User: The target is dihydroorotate dehydrogenase from Micromonosporaceae: MPTILGAAGRRRQPISVDGMIYKLLASGEWARAQPCGRYDGSAVDLQDGFIHFSGRDQVVETAARHFAGQTGLVMLSVDEARLGEQLRWETSRGGALFPHLYGPLPVDAVVAVARVPENVPVADAVAALLE

The starting design is a 67-residue minibinder: QSLRERLREALAELAKEMLREQGGEPKNVRLTFKKFTFRGVPYLAAFLEFEVGDWDWTLFAIRQIPQ

Modelled complex:
């Protein structure tokens, strides 16, 4: 039986609990962003002109659709109140509103970081992290 | 090698990787173990908790207990 491994970090001093949005990315991308103080987005984000996020009710499907089979992932929990007017909830494919950030993500807006457990389907791992 | 030792070693490796990426010095390191049953199958979970700067980290490793 494989070992399930995971890691979760949370800022000790809570700053806001309203309006949490989520970003999945490679752990290496996040590691490189931290000393810079900002995350500029994935290749797809840069191509589209904004950073794609998911709401709580969207992130499991995002994991299933776009991250299946991947390892070395982290999930960022971001307080949208820290992003101001550059965060827009916009209609995407399928008619649902998705959070899009028109600018870099400040590292200080990230309030929790979790490594996505491996050796289980990514969607199941993400669902477990939300509980 | 016991299951506890396997889980501890897995967490130690994960912690080393994470700390290399993050930097900083861990404080208040704790290792705990919990058994649980899910759908009739027994599991052992190990939790490694520590602080780095203003962040609280929990690393976990879970494996089925052989019967």
């Amino acid at each position: 039986m494989p070992t399930i491994l995971g890691a979760a970090g949370r800022r000790r001093q809570p700053i806001s609990v309203d309006g949490m949005i989520y970003k999945l990315l490679a752990s290496g991308e996040w590691a490189r962003a931290q000393p810079c103080g900002r995350y500029d987005g994935s290749a797809v984000d840069l191509q589209d002109g904004f950073i794609h996020f998911s709401g709580r009710d969207q992130v499991v499907e995002t994991a299933a659709r776009h991250f299946a089979g991947q390892t070395g992932l982290v999930m960022l929990s971001v307080d949208e109140a820290r992003l101001g007017e550059q965060l827009r909830w916009e209609t995407s494919r399928g008619g649902a509103l998705f959070p899009h950030l028109y600018g870099p993500l400040p590292v200080d807006a990230v309030v929790a970081v979790a490594r996505v457990p491996e050796n289980v389907p990514v969607a199941d791992a993400v669902a477990a992290l939300l509980e | 090698q016991s299951l506890r030792e396997r889980l501890r070693e897995a967490l130690a490796e994960l912690a080393k990787e994470m700390l290399r990426e993050q930097g900083g010095e861990p404080k208040n390191v704790r290792l705990t173990f919990k058994k649980f049953t899910f759908r009739g199958v027994p599991y052992l979970a190990a939790f490694l908790e520590f602080e780095v700067g203003d962040w609280d980290w929990t690393l976990f490793a879970i494996r089925q207990i052989p019967q």

Where do they meet?

Advisor: The binder's third strand pairs with the target's N-terminal stretch through backbone hydrogen bonds to I4, G6, A8 and R10. The loop before that binder strand meets target R11 and R12, while the binder's first helix reaches target R115. All structures and outcomes here are computed predictions of binding, not measurements.

User: What does W57H do to the binder?

Advisor: This mutant ranks worse than its parent, the best design so far. W57 lies against target A8, G9 and V113, whereas histidine yields no reliable pose. Its smaller, more polar ring probably covers that patch poorly.

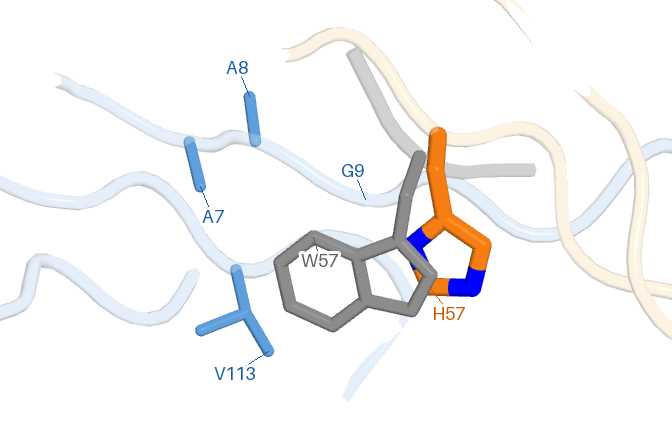
Binder W57H near target A7, A8, G9 and V113, with the old side chain gray, the new one orange and target residues blue. Throughout, dashed lines are the polar contacts of just the one model drawn; the text counts only contacts that most of the models share.

User: And E17Q, in the first helix?

Advisor: It ranks about the same, so E17 stays. Glutamate forms a salt bridge with target R115, which glutamine only grazes. That bridge seems dispensable here.

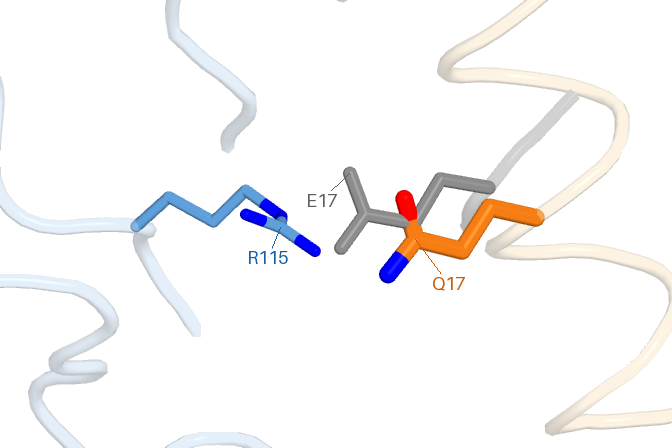
Binder E17Q beside target R115.

User: What about W55N, in the third strand?

Advisor: The mutant ranks worse. W55 spans target G9 to R11 and V110 to V113, and its backbone hydrogen-bonds to R12. With asparagine, the binder's placement is uncertain, suggesting that a broad ring is needed to bridge both stretches.

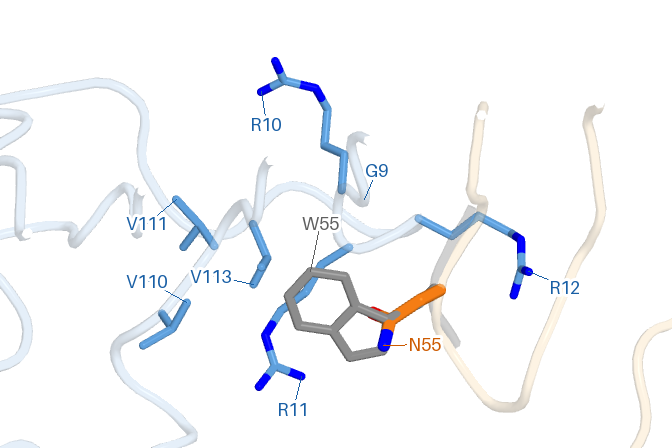
Binder W55N laid onto the parent's pose, near target G9 to R12, V110, V111 and V113.

User: How does Q64R fare, further along that strand?

Advisor: It ranks level with the parent and is not kept. Both side chains rest against target M1, so the added charge apparently offers little.

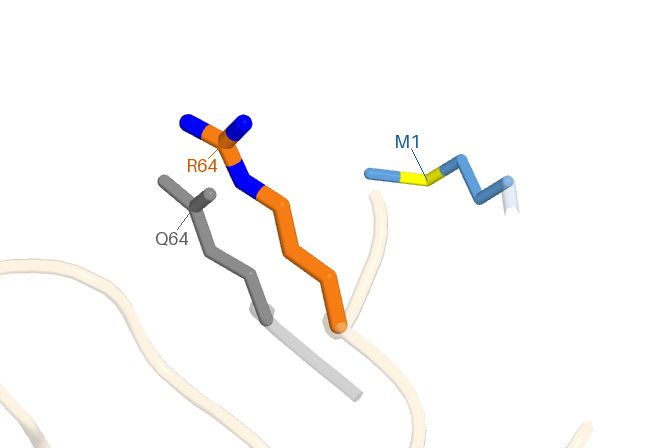
Binder Q64R beside target M1.

User: What happens with D56H?

Advisor: The ranking hardly moves, and D56 stays. Histidine preserves the strand's backbone hydrogen bond to target R10 but loses the packing and salt bridge with R12. Binder W55 also loses its hydrogen bond to R12. Those contacts appear less important than the strand pairing.

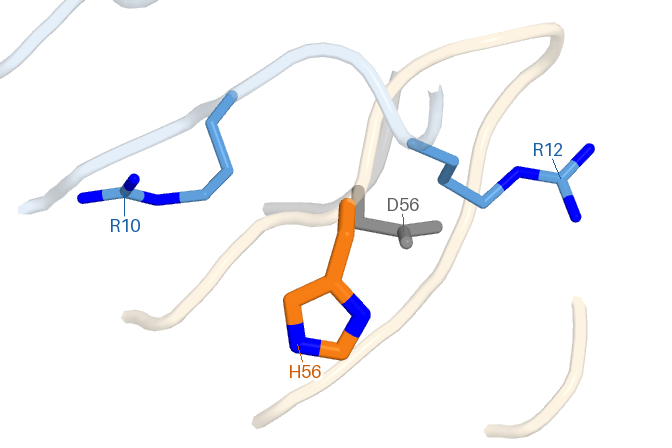
Binder D56H with target R10 and R12.

User: And reversing a charge with E17K?

Advisor: That ranks about the same too, leaving the parent unchanged. Lysine gives up the salt bridge to target R115 without finding a lasting partner, and binder L14 stops touching R115. This design seems to tolerate both losses.

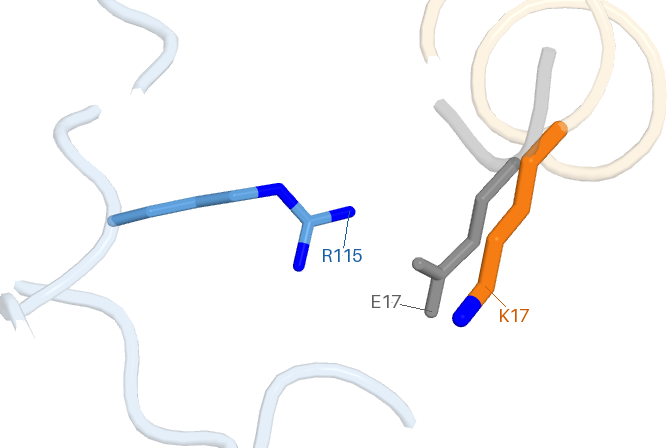
Binder E17K beside target R115.

User: What does L59N do?

Advisor: It ranks better and becomes the parent. Leucine and asparagine both sit against target A7 from the third strand, so the contacts do not explain the gain.

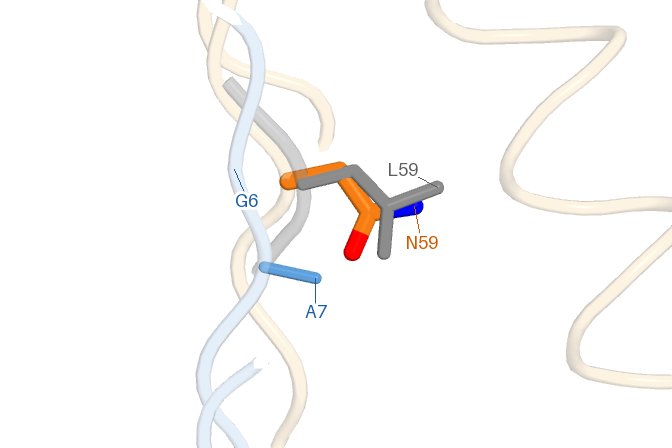
Binder L59N with target G6 and A7.

User: How about T58I, next door?

Advisor: It ranks far worse than the new parent. T58 shares a backbone hydrogen bond with target A8, and the mutant has no dependable pose. Isoleucine could make that same bond, so its extra bulk or missing hydroxyl may be responsible, though the contacts cannot settle this.

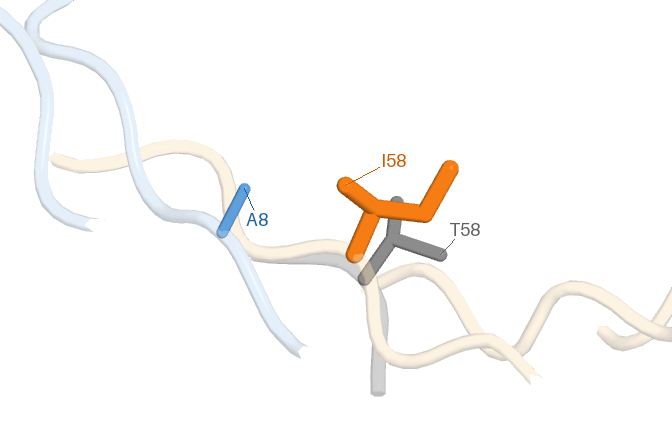
Binder T58I beside target A8.

User: What does E17K do with N59 in place?

Advisor: Here it ranks worse. The salt bridge gives way to a positive charge close to target R115. Repulsion is plausible, but the same replacement is neutral in the starting design, so the cost may depend on where the lysine settles.

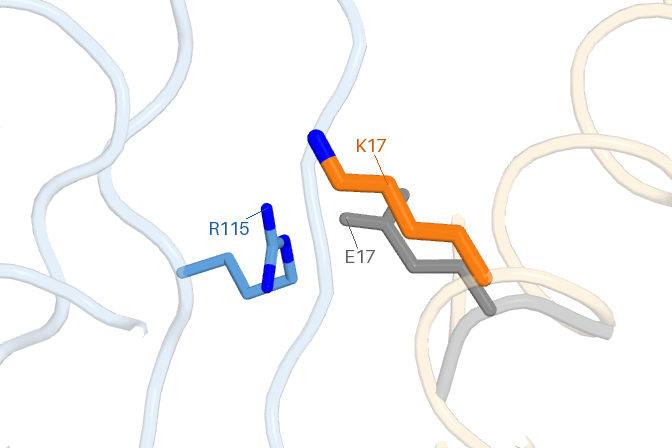
Binder E17K near target R115.

User: And D54P, in the loop?

Advisor: This one ranks worse. Proline retains the backbone hydrogen bond with target R12 but cannot form aspartate's salt bridge with R11, which suggests that the negative charge is useful.

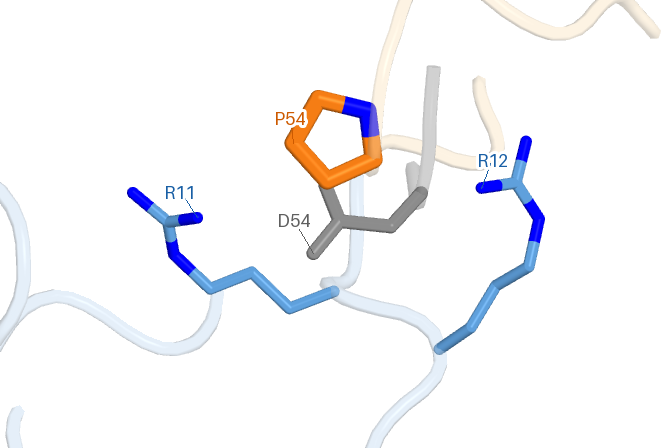
Binder D54P with target R11 and R12.

User: What comes of F60H?

Advisor: The mutant ranks far worse. In the third strand, F60 pairs with the backbone of target G6 and packs against G6 and P117. Histidine leaves no convincing pose, perhaps because this surface suits a nonpolar ring.

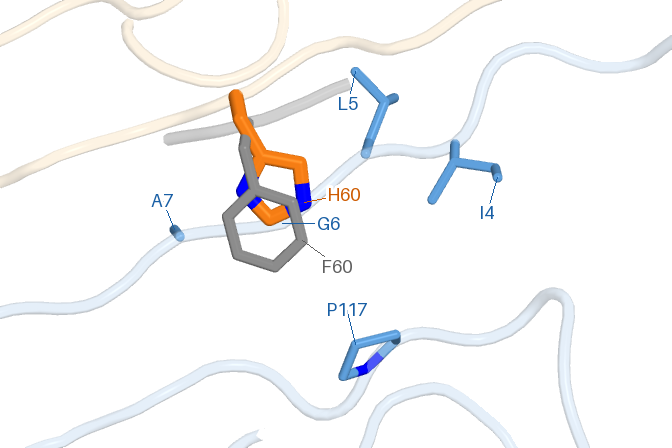
Binder F60H near target I4 to A7 and P117.

User: What about E21M, in the first helix?

Advisor: It ranks far better and joins L59N in the parent. Glutamate's salt bridge to target R115 goes, while methionine nestles against target S27, W30, A31 and V74, with a backbone hydrogen bond to Q34. Binder L14 gains contact with target A7, and binder Q22 hydrogen-bonds to Q34.

In exchange, binder W55 loses its hydrogen bond to target R12, and binder N59 and F60 lose their packing against target A7 and P117, respectively. Fitting a flexible, nonpolar side chain into a largely hydrophobic patch probably outweighs those losses.

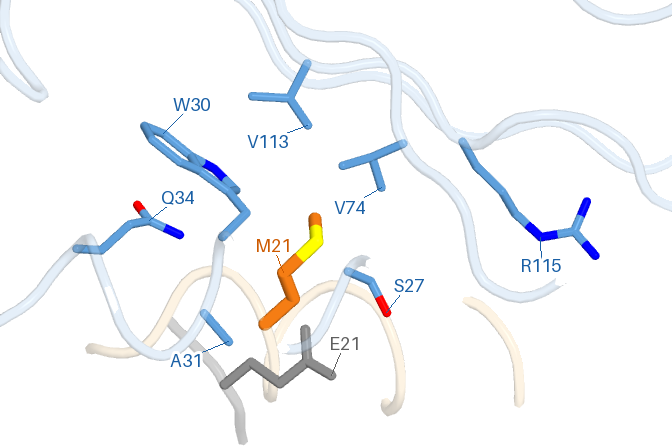
Binder E21M with target S27, W30, A31, Q34, V74, V113 and R115.

User: How does D54E compare?

Advisor: It ranks much like the parent, so D54 remains. Glutamate keeps the salt bridge to target R11 and the backbone bond to R12, and adds a hydrogen bond to Q13. Binder W55 regains its bond to R12. Preserving the charge seems to matter more than these additions.

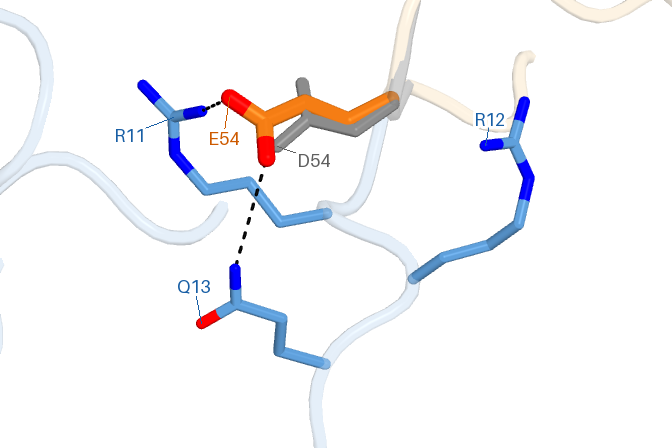
Binder D54E with target R11, R12 and Q13.

User: And L14G?

Advisor: That replacement ranks far worse. L14 touches target G6, A7 and R115, while glycine makes no stable contact. Binder Q22 loses its bond to target Q34, although binder W55 recovers its bond to R12. Glycine probably leaves a gap and may also loosen the helix.

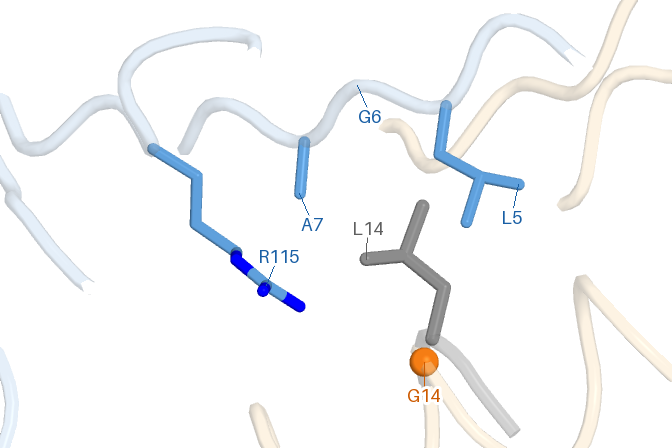
Binder L14G near target L5, G6, A7 and R115.

User: What does W55N do in this parent?

Advisor: It ranks far worse. Tryptophan covers target G9 to R11 and V110 to V113, and asparagine again gives no trustworthy pose. The added helix contacts apparently cannot make up for that ring.

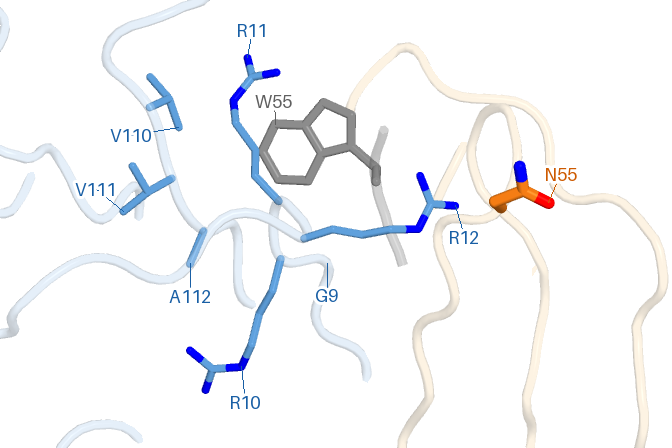
Binder W55N laid onto the parent's pose, near target G9 to R12 and V110 to A112.

User: What about D54V?

Advisor: Valine ranks far worse. Aspartate engages target R11 and R12, whereas this mutant cannot be placed with confidence. Losing the charge fits the proline and glutamate results, but does not explain why valine costs so much. Its branched shape may suit the loop poorly.

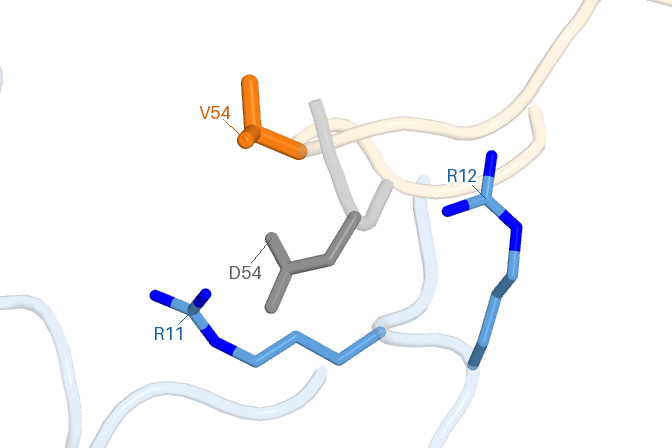
Binder D54V laid onto the parent's pose, near target R11 and R12.

User: Which design is best overall?

Advisor: The one carrying L59N and E21M, which ranks far better than the start and has a confidently predicted interface: QSLRERLREALAELAKEMLRMQGGEPKNVRLTFKKFTFRGVPYLAAFLEFEVGDWDWTNFAIRQIPQ

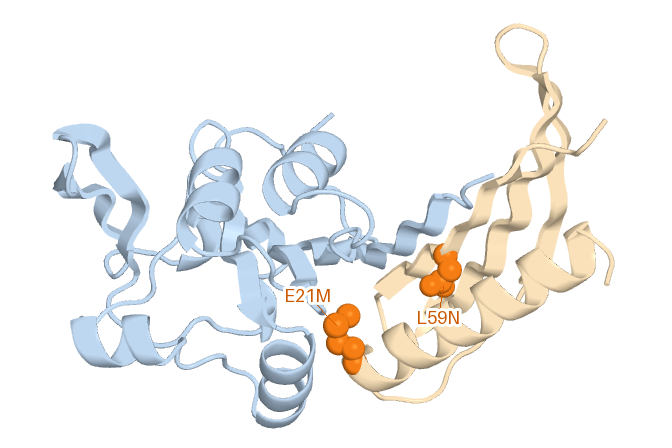
The final complex, with the target pale blue, the binder pale orange and the replacements E21M and L59N as orange spheres.

User: What does this target want from a binder?

Advisor: The predictions favor a strand paired with the target's N-terminal backbone, carrying large aromatics at binder positions 55, 57 and 60. They prefer threonine to isoleucine at 58 and asparagine to leucine at 59, for unclear reasons. On the binder's helix they favor nonpolar side chains, with L14 against target G6, A7 and R115, and M21 in the patch around target W30. In the loop, binder position 54 does best with an acid facing target R11.

Binder positions 56 and 64 tolerate the replacements tried, as does 17 with glutamine. The predictions argue against swapping the aromatics for smaller polar residues, placing glycine at 14 or removing the charge at 54, and lysine at 17 can be a liability near target R115.